# Reading a nanobody interface, mutation by mutation

The target is a DUF7709 domain-containing protein. Its site is mostly helical, with adjoining loops, and mixes charged and hydrophobic side chains.

Target sequence: MTVITGSTELSEINQKVVQDGEILPQVKLKDGSRVQTGTVATMLHNINLYNTGVRGEVEDELILAIPTLFKVGMFELFSVDEWIQGDNLGRRFVGEKAKAFLESQA

Starting nanobody: DVQLVESGGGLVQAGGSLRLSCAASGFPVALYDMYWGRQAPGKGREWVSDIKWKKGPTYYASSVKGRFTISRDNAKNTLYLQMNNLKPEDTALYYCVKGSPSGDPEYAVWGQGTQVTVSS

In silico complex, binder last:
């Protein structure tokens, strides 16, 4: 159970990847947990910004997405160690923070 | 919204102990470098202690090393500062600080502070 309730922030942040007026609802997964739609697309957008050298809010936004990435199975498909490998800086940033998130849940 | 709410300050006799808490919301403390800073009346802000996000190494200003212990409880999303053997020179407003992942102080977030007053 996370004490972080960044769903409102995710809803606002994720608006950056959709046209004005689009609705990004939360959805309930089969296990009962809720996830904010648009989070994967926004993460990919922010990784691209990170890779161009953008820092600050982009880093906070990437970190905020991590619990949702676990809920939707992103790291079951691609392990956190796979995300850390290679020379993609933004992917490595996410992988490192995801690994720390996993360890903080132990 | 990022929020840092410090508590646990108060008046204490020299040689006493206090435990400060910082309840954090809007971000996971486990994934950020976290700091305690302080400001005595009429002085600039002083770094006191930090705890790093990666594996949690802790660091201390020489004036508090051995007396203060920084820690965090990730399940409660809370940062702590255990302050033992307090001295009058520890009197200050104590701040919880969220560091930026890049280390840029412009992006650090400061709480409002909790007052610690150590009487002789």
């Amino acid at each position: 159970m996370t004490v972080i309730t960044g769903s409102t922030e995710l809803s606002e942040i994720n608006q950056k990847v959709v046209q004005d007026g689009e609705i990004l609802p939360q959805v309930k997964l089969k296990d009962g947990s809720r996830v904010q739609t648009g989070t994967v697309a926004t993460m990919l957008h922010n990784i691209n910004l990170y890779n161009t050298g953008v820092r600050g809010e982009v880093e906070d936004e990437l970190i905020l997405a991590i619990p949702t990435l676990f809920k939707v199975g992103m790291f079951e498909l691609f392990s956190v160690d796979e995300w850390i490998q290679g020379d993609n800086l933004g992917r490595r940033f996410v992988g490192e923070k995801a690994k720390a998130f996993l360890e903080s849940q132990a | 919204d990022v929020q840092l709410v410090e508590s646990g300050g108060g008046l204490v006799q020299a040689g006493g102990s206090l435990r400060l808490s910082c309840a954090a919301s809007g971000f996971p403390v486990a994934l950020y470098d976290m700091y305690w800073g302080r400001q005595a009346p009429g002085k600039g802000r002083e770094w006191v202690s930090d705890i790093k996000w990666k594996k949690g190494p802790t660091y201390y200003a020489s004036s508090v090393k051995g007396r203060f212990t920084i820690s965090r409880d990730n399940a409660k999303n809370t940062l702590y500062l255990q302050m033992n053997n307090l001295k009058p020179e520890d009197t200050a407003l104590y701040y919880c600080v969220k560091g930026s992942p890049s280390g840029d102080p412009e992006y650090a977030v400061w709480g409002q502070g909790t007052q610690v007053t150590v009487s002789s």

Every complex here is a computed model, and every binding outcome is predicted from it rather than measured. Each round mutates the incumbent, the best nanobody so far. Numbering runs sequentially along each chain, without an antibody scheme.

## Round 1: A30S/L31Y/P101K

In CDR1, A30 grazes target S104, while L31 rests against target I63, A100 and F101 and makes a backbone hydrogen bond to K97. In CDR3, P101 lies against target E59 and F93. What happens when all three become larger and more polar?

Prediction: Affinity is far lower, and no reliable pose emerges. Crowding is plausible, but no single mutation can be blamed.

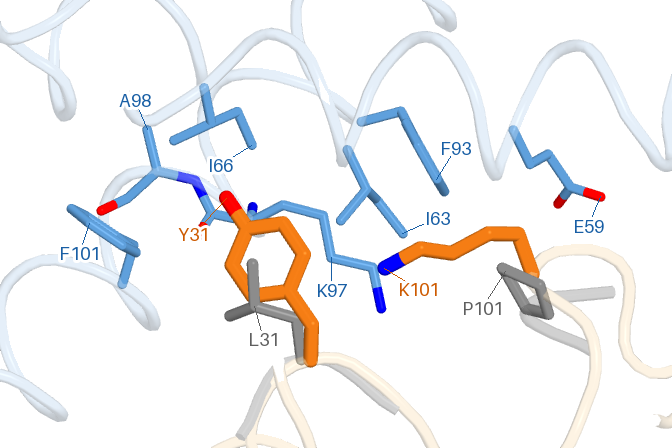
L31Y/P101K laid onto the earlier pose near target E59, I63, F93 and F101, with old side chains gray, new ones orange and target residues blue. In every panel, a dashed line is a polar contact in that particular model; only those that persist from model to model count as bonds in the text.

## Round 2: G26K

G26 in CDR1 only brushes target L64. What does a long, positive side chain do here?

Prediction: The variant comes out ahead and becomes the incumbent. K26 lies against target E9 and forms a salt bridge with it, while binder D1 loses its backbone hydrogen bond to E9. Pairing opposite charges probably outweighs that loss.

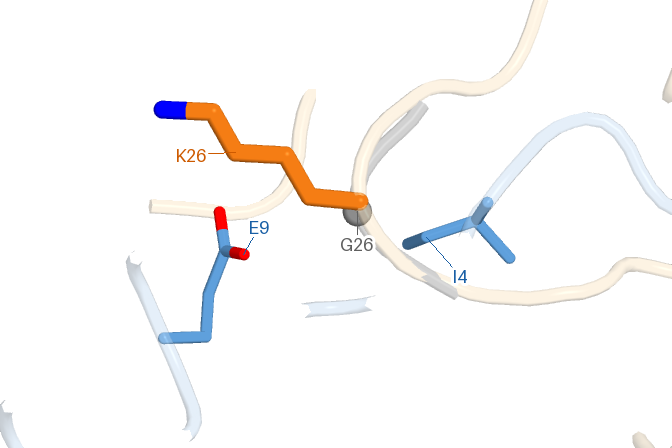
G26K with target I4 and E9.

## Round 3: Y32F/P101A/Y107F

Y32 in CDR1 contacts target D60 and I63, hydrogen-bonding to D60. In CDR3, P101 meets target E59 and F93, and Y107 meets target G56. How does removing two hydroxyls and the proline ring play out?

Prediction: This variant falls far behind, with no dependable pose. Phenylalanine cannot make the hydrogen bond to D60 and alanine may loosen CDR3, but the effects are not separated.

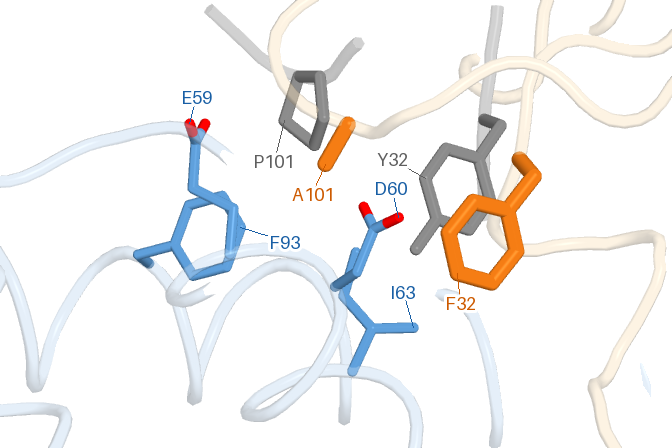
Y32F/P101A with target E59, D60, I63 and F93.

## Round 4: Y32R

Binder Y32 offers its hydroxyl to acidic target D60 and also leans on I63. What if it becomes a positively charged arginine?

Prediction: Affinity drops sharply, and the nanobody cannot be placed with confidence. A complementary charge apparently cannot replace the tyrosine's shape and hydrogen-bond geometry.

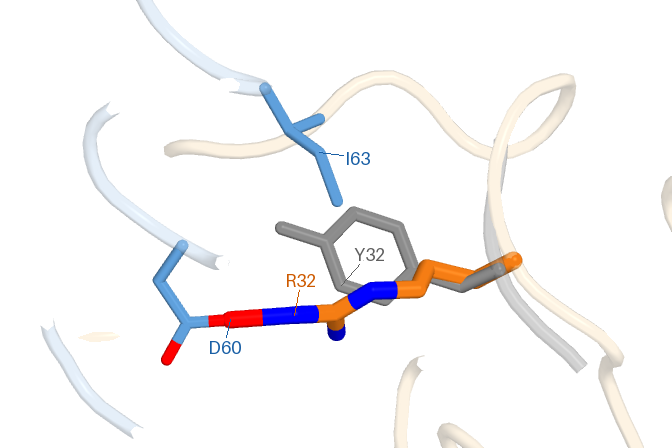
Y32R with target D60 and I63.

## Round 5: P101V

Binder P101 sits against target E59 and F93. How does valine, nonpolar and similar in size, compare?

Prediction: Valine comes out far behind. It keeps both contacts, but binder S102 loses target R55 and its backbone hydrogen bond to E59, and binder Y107 leaves target G56. Proline's constrained backbone probably positions the surrounding loop.

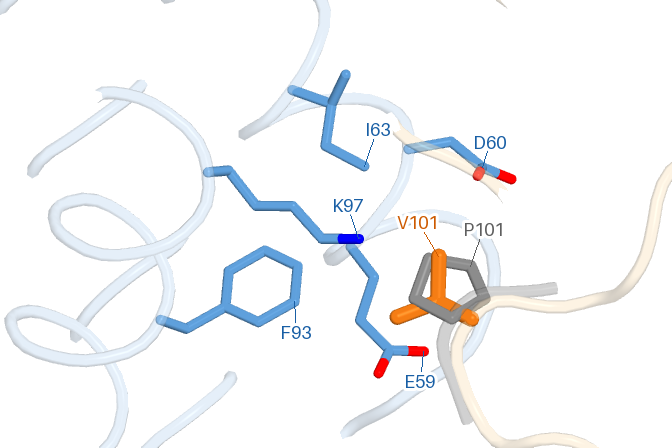
P101V with target E59, I63 and F93.

## Round 6: P28I/A30M/P57A

In CDR1, P28 touches target I4 and I63, and A30 skims target S104. P57 in CDR2 has no lasting target contact. What follows from enlarging the first two and making the third alanine?

Prediction: Affinity is higher, and all three mutations enter the incumbent. I28 meets target P67 and F101, M30 covers target A100, F101 and S104, and binder L31 shifts its packing from target A100 to K97. Fuller hydrophobic coverage around F101 is the likely reason, though no mutation is tested alone.

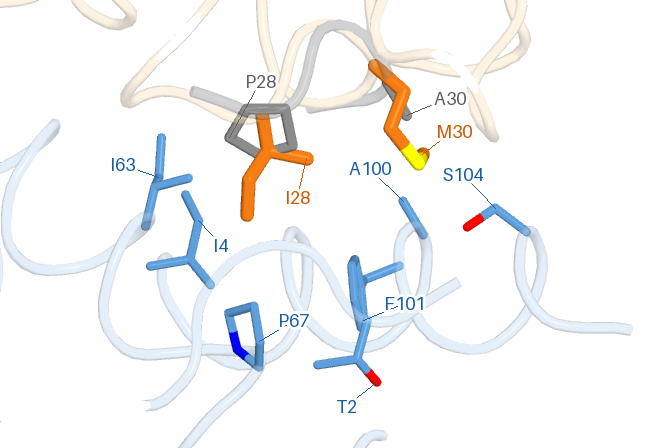
P28I/A30M with target I4, P67, A100, F101 and S104.

## Round 7: A108D

A108 in CDR3 makes no persistent contact with the target. Does a negative charge here matter?

Prediction: Affinity is about the same, and the incumbent stays. D108 also stays clear of the target, which may explain the tolerance, although binder I28 loses contact with target F101.

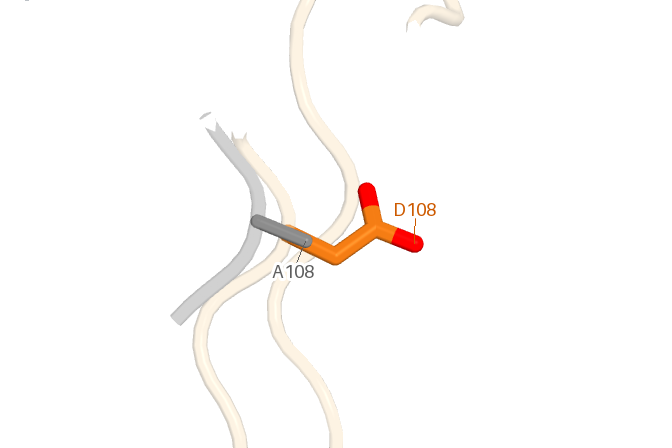
A108D, with no target residue near enough to draw.

## Round 8: P101N

Binder P101 contacts target E59 and F93 with a side chain that cannot hydrogen-bond. What does an amide do in its place?

Prediction: The variant comes out behind. N101 keeps both contacts and adds a hydrogen bond to target K97, which seemingly does not repay the loss of proline's rigidity.

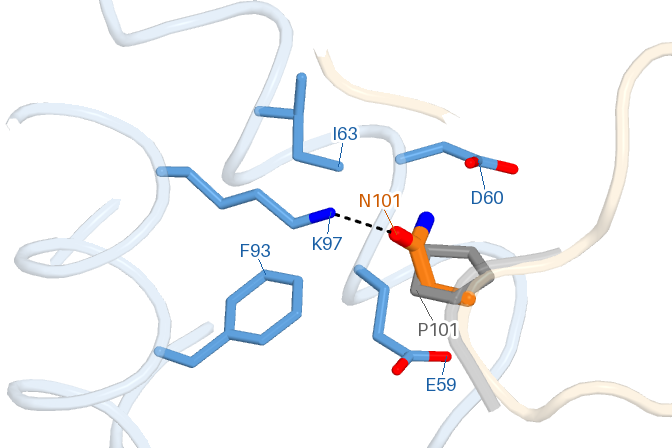
P101N with target E59, F93 and K97.

## Round 9: K54D

K54 in CDR2 forms a salt bridge with target E96 in the starting model but only grazes it in the incumbent. What does reversing its charge do?

Prediction: The two designs are roughly level, so K54 stays. D54 holds no steady target contact, suggesting that this intermittent charge pair contributes little.

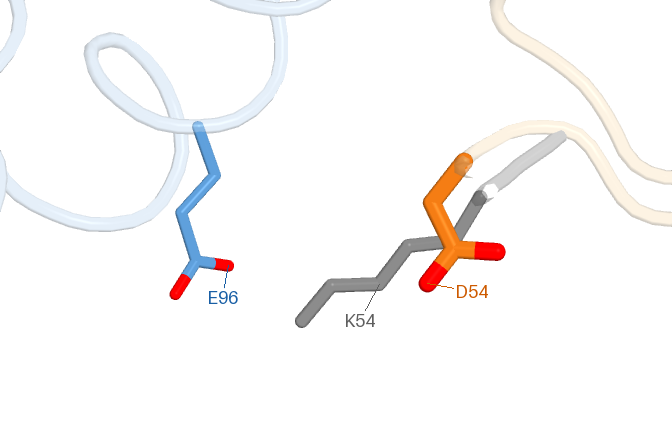
K54D with target E96.

## Round 10: W53H

W53 in CDR2 lies across target E96, K97 and A100. How does a smaller, more polar ring fare?

Prediction: Affinity is much lower. H53 hydrogen-bonds to target K97 but gives up the tryptophan's packing, and binder L31 shifts from target K97 to A100. The broad indole surface is probably what this helix favors.

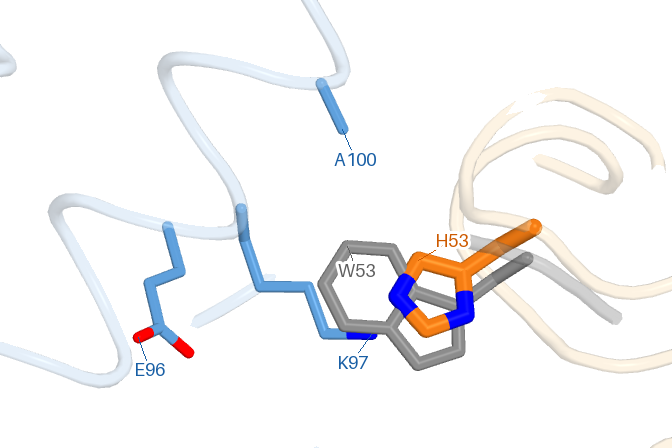
W53H with target E96, K97 and A100.

## Round 11: W53Q

Consider the same tryptophan, against target E96, K97 and A100. What about a flexible glutamine?

Prediction: Glutamine also lands far behind. It trades the packing for a hydrogen bond to target K97, while binder L31 shifts as before and binder I28 loses target F101. Both replacements suggest that a polar link cannot stand in for a large aromatic face.

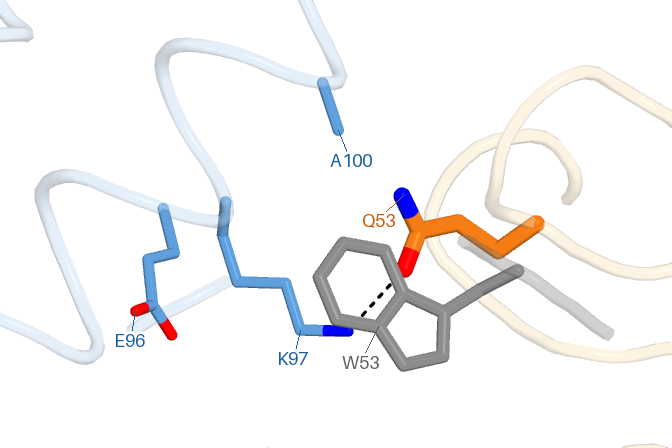
W53Q with target E96, K97 and A100.

## Round 12: Y107F

Y107 in CDR3 rests on G56 in a target loop. What happens when only its hydroxyl is removed?

Prediction: Affinity is essentially unchanged, and the incumbent keeps tyrosine. F107 still meets target G56, so the ring appears sufficient. This points toward the other mutations as the source of round 3's loss.

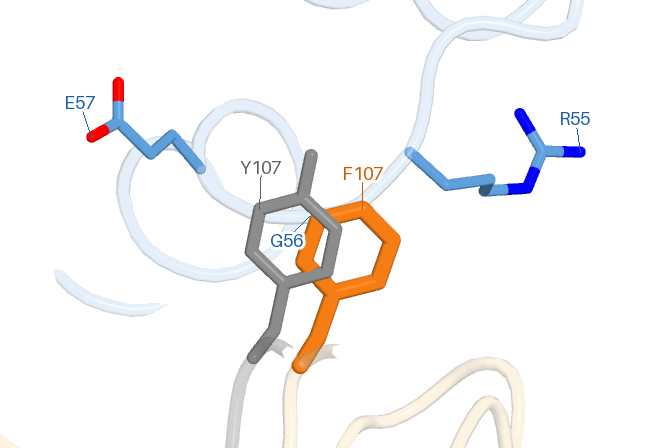
Y107F with target R55, G56 and E57.

## Round 13: I28P/M30A/K55G

Binder I28 touches target P67 and F101, and binder M30 touches target A100, F101 and S104. K55 in CDR2 has no stable target contact. What if the first two revert while the third becomes glycine?

Prediction: The variant comes out behind. P28 returns to target I4 and I63, and A30 scarcely reaches S104, although binder L31 and framework N74 pick up target A100 and S104, respectively. Since A57 remains, the CDR1 pair probably drives round 6's gain, but K55G clouds the comparison.

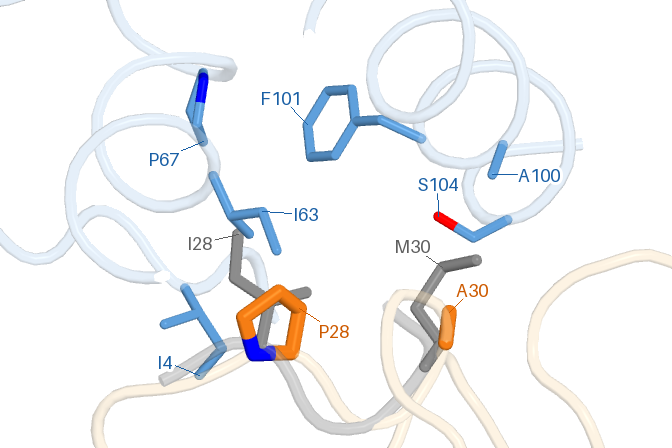
I28P/M30A with target I4, I63, P67, F101 and S104.

## Round 14: G99L

G99 in CDR3 has no steady contact with the target. What does a bulky leucine do there?

Prediction: Affinity is higher, and G99L joins the incumbent. L99 makes no steady target contact either, while binder I28 gains target I4. The contacts do not clearly explain the gain; replacing a flexible glycine may steady CDR3.

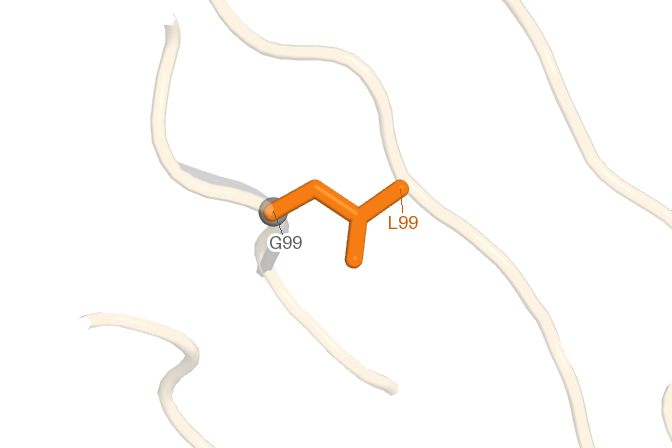
G99L, with no target residue near enough to draw.

## Round 15: Y107F

With L99 in place, binder Y107 lies against target E57 as well as G56. Does its hydroxyl matter in this setting?

Prediction: The result is again a near tie, and Y107 stays. F107 keeps target G56 and loses E57, so that extra contact seems to be worth little.

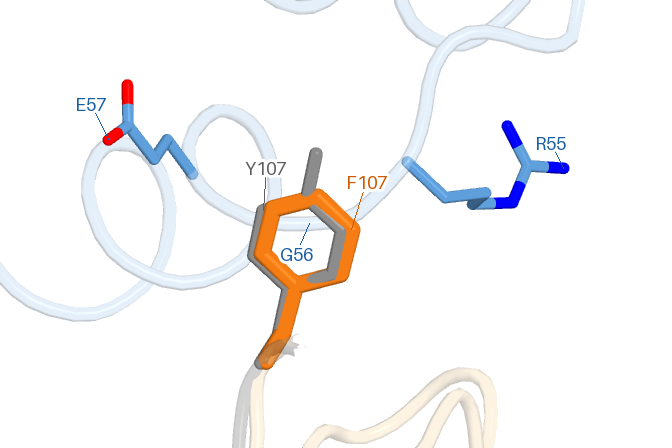
Y107F with target R55, G56 and E57.

## Round 16: S102P

S102 in CDR3 touches target R55 and hydrogen-bonds to target E59 through both backbone and side chain. What does a second proline, next to binder P101, bring?

Prediction: Affinity falls steeply. P102 only brushes target E59, though binder K26 regains its salt bridge to target E9, absent in the incumbent. Proline has neither a backbone NH nor a hydroxyl, so the lost hydrogen bonds are the likely cause.

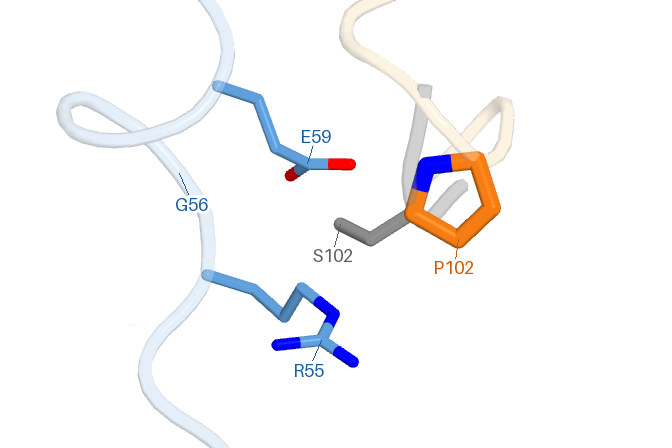
S102P with target R55, G56 and E59.

## Round 17: P101H

Binder P101 still meets target E59 and F93. How does histidine's aromatic ring suit this spot?

Prediction: Histidine trails far behind. It contacts target E59 and I63 and hydrogen-bonds to K97, but leaves F93. Binder S102 and Y107 lose the same contacts as with valine, again suggesting that proline organizes the loop.

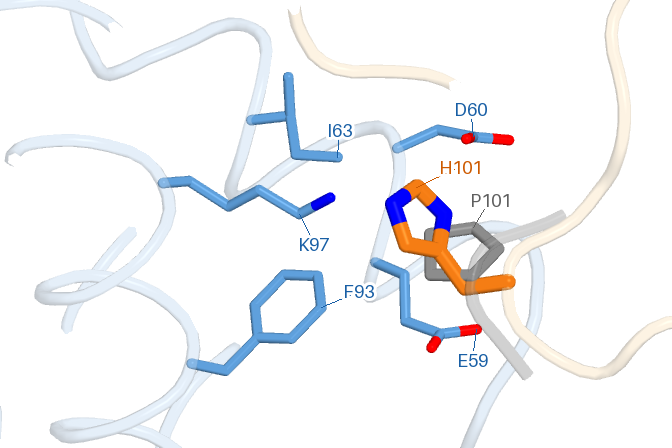
P101H with target E59, I63, F93 and K97.

## Round 18: K26G/I28P/M30A

In CDR1, K26 touches target E9; I28 touches target I4, P67 and F101; and M30 touches target A100, F101 and S104. What if this loop reverts to its starting sequence while A57 and L99 remain?

Prediction: Affinity is far lower. G26 and A30 make only glancing contacts, and P28 settles on target I63. Backbone hydrogen bonds appear from binder D1 to target E9 and binder A75 to target T2, but apparently cannot offset the lost packing. The three CDR1 residues matter as a group.

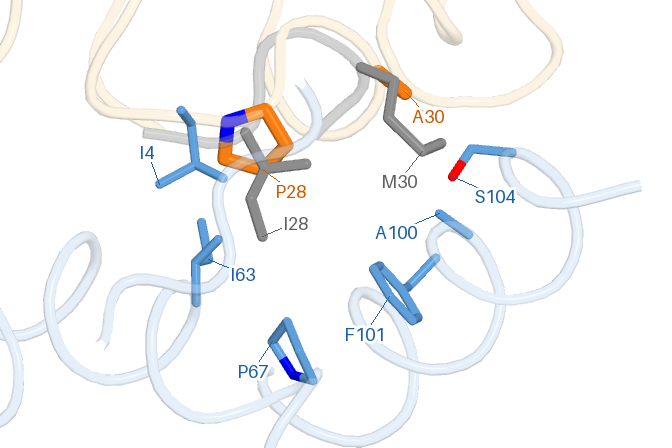
I28P/M30A with target I4, I63, P67, F101 and S104.

## The resulting design: G26K/P28I/A30M/P57A/G99L

The incumbent from round 14 is the best overall, with far higher predicted affinity than the start and a confidently modeled interface.

Final nanobody: DVQLVESGGGLVQAGGSLRLSCAASKFIVMLYDMYWGRQAPGKGREWVSDIKWKKGATYYASSVKGRFTISRDNAKNTLYLQMNNLKPEDTALYYCVKLSPSGDPEYAVWGQGTQVTVSS

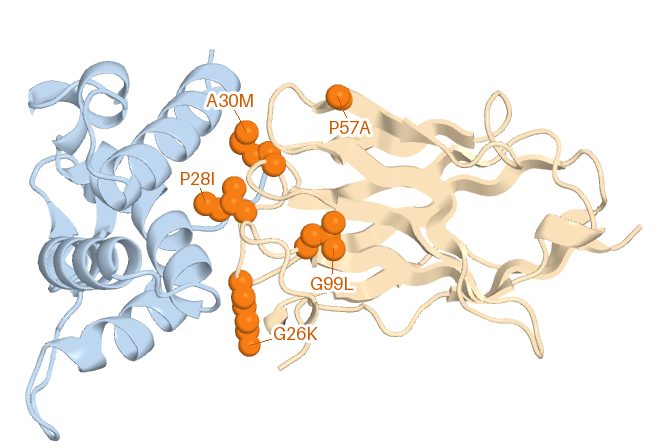
The whole final complex, with the target pale blue, the binder pale orange and side chains that differ from the start as orange spheres.

## What does this target want from a binder?

In CDR1, the predictions favor lysine at 26 beside target E9, and sizeable hydrophobic residues at 28 and 30, tested together, around target F101. L31 adjoins that patch, and Y32 supplies a ring and a hydrogen bond at target I63 and D60. In CDR2, they favor tryptophan's broad face at 53, across target E96, K97 and A100.

In CDR3, they favor leucine over glycine at 99, proline at 101, and a residue at 102 that can hydrogen-bond to target E59, as serine does. Binder K98 forms a salt bridge with target D60, though its contribution is untested. Either tyrosine or phenylalanine serves at 107, and binder positions 54 and 108 tolerate aspartate.

The predictions argue against arginine at 32, proline at 102, and trading W53 or P101 for a hydrogen bond to target K97. Every such trade lowers predicted affinity, probably because packing and loop shape count for more here than the added bond.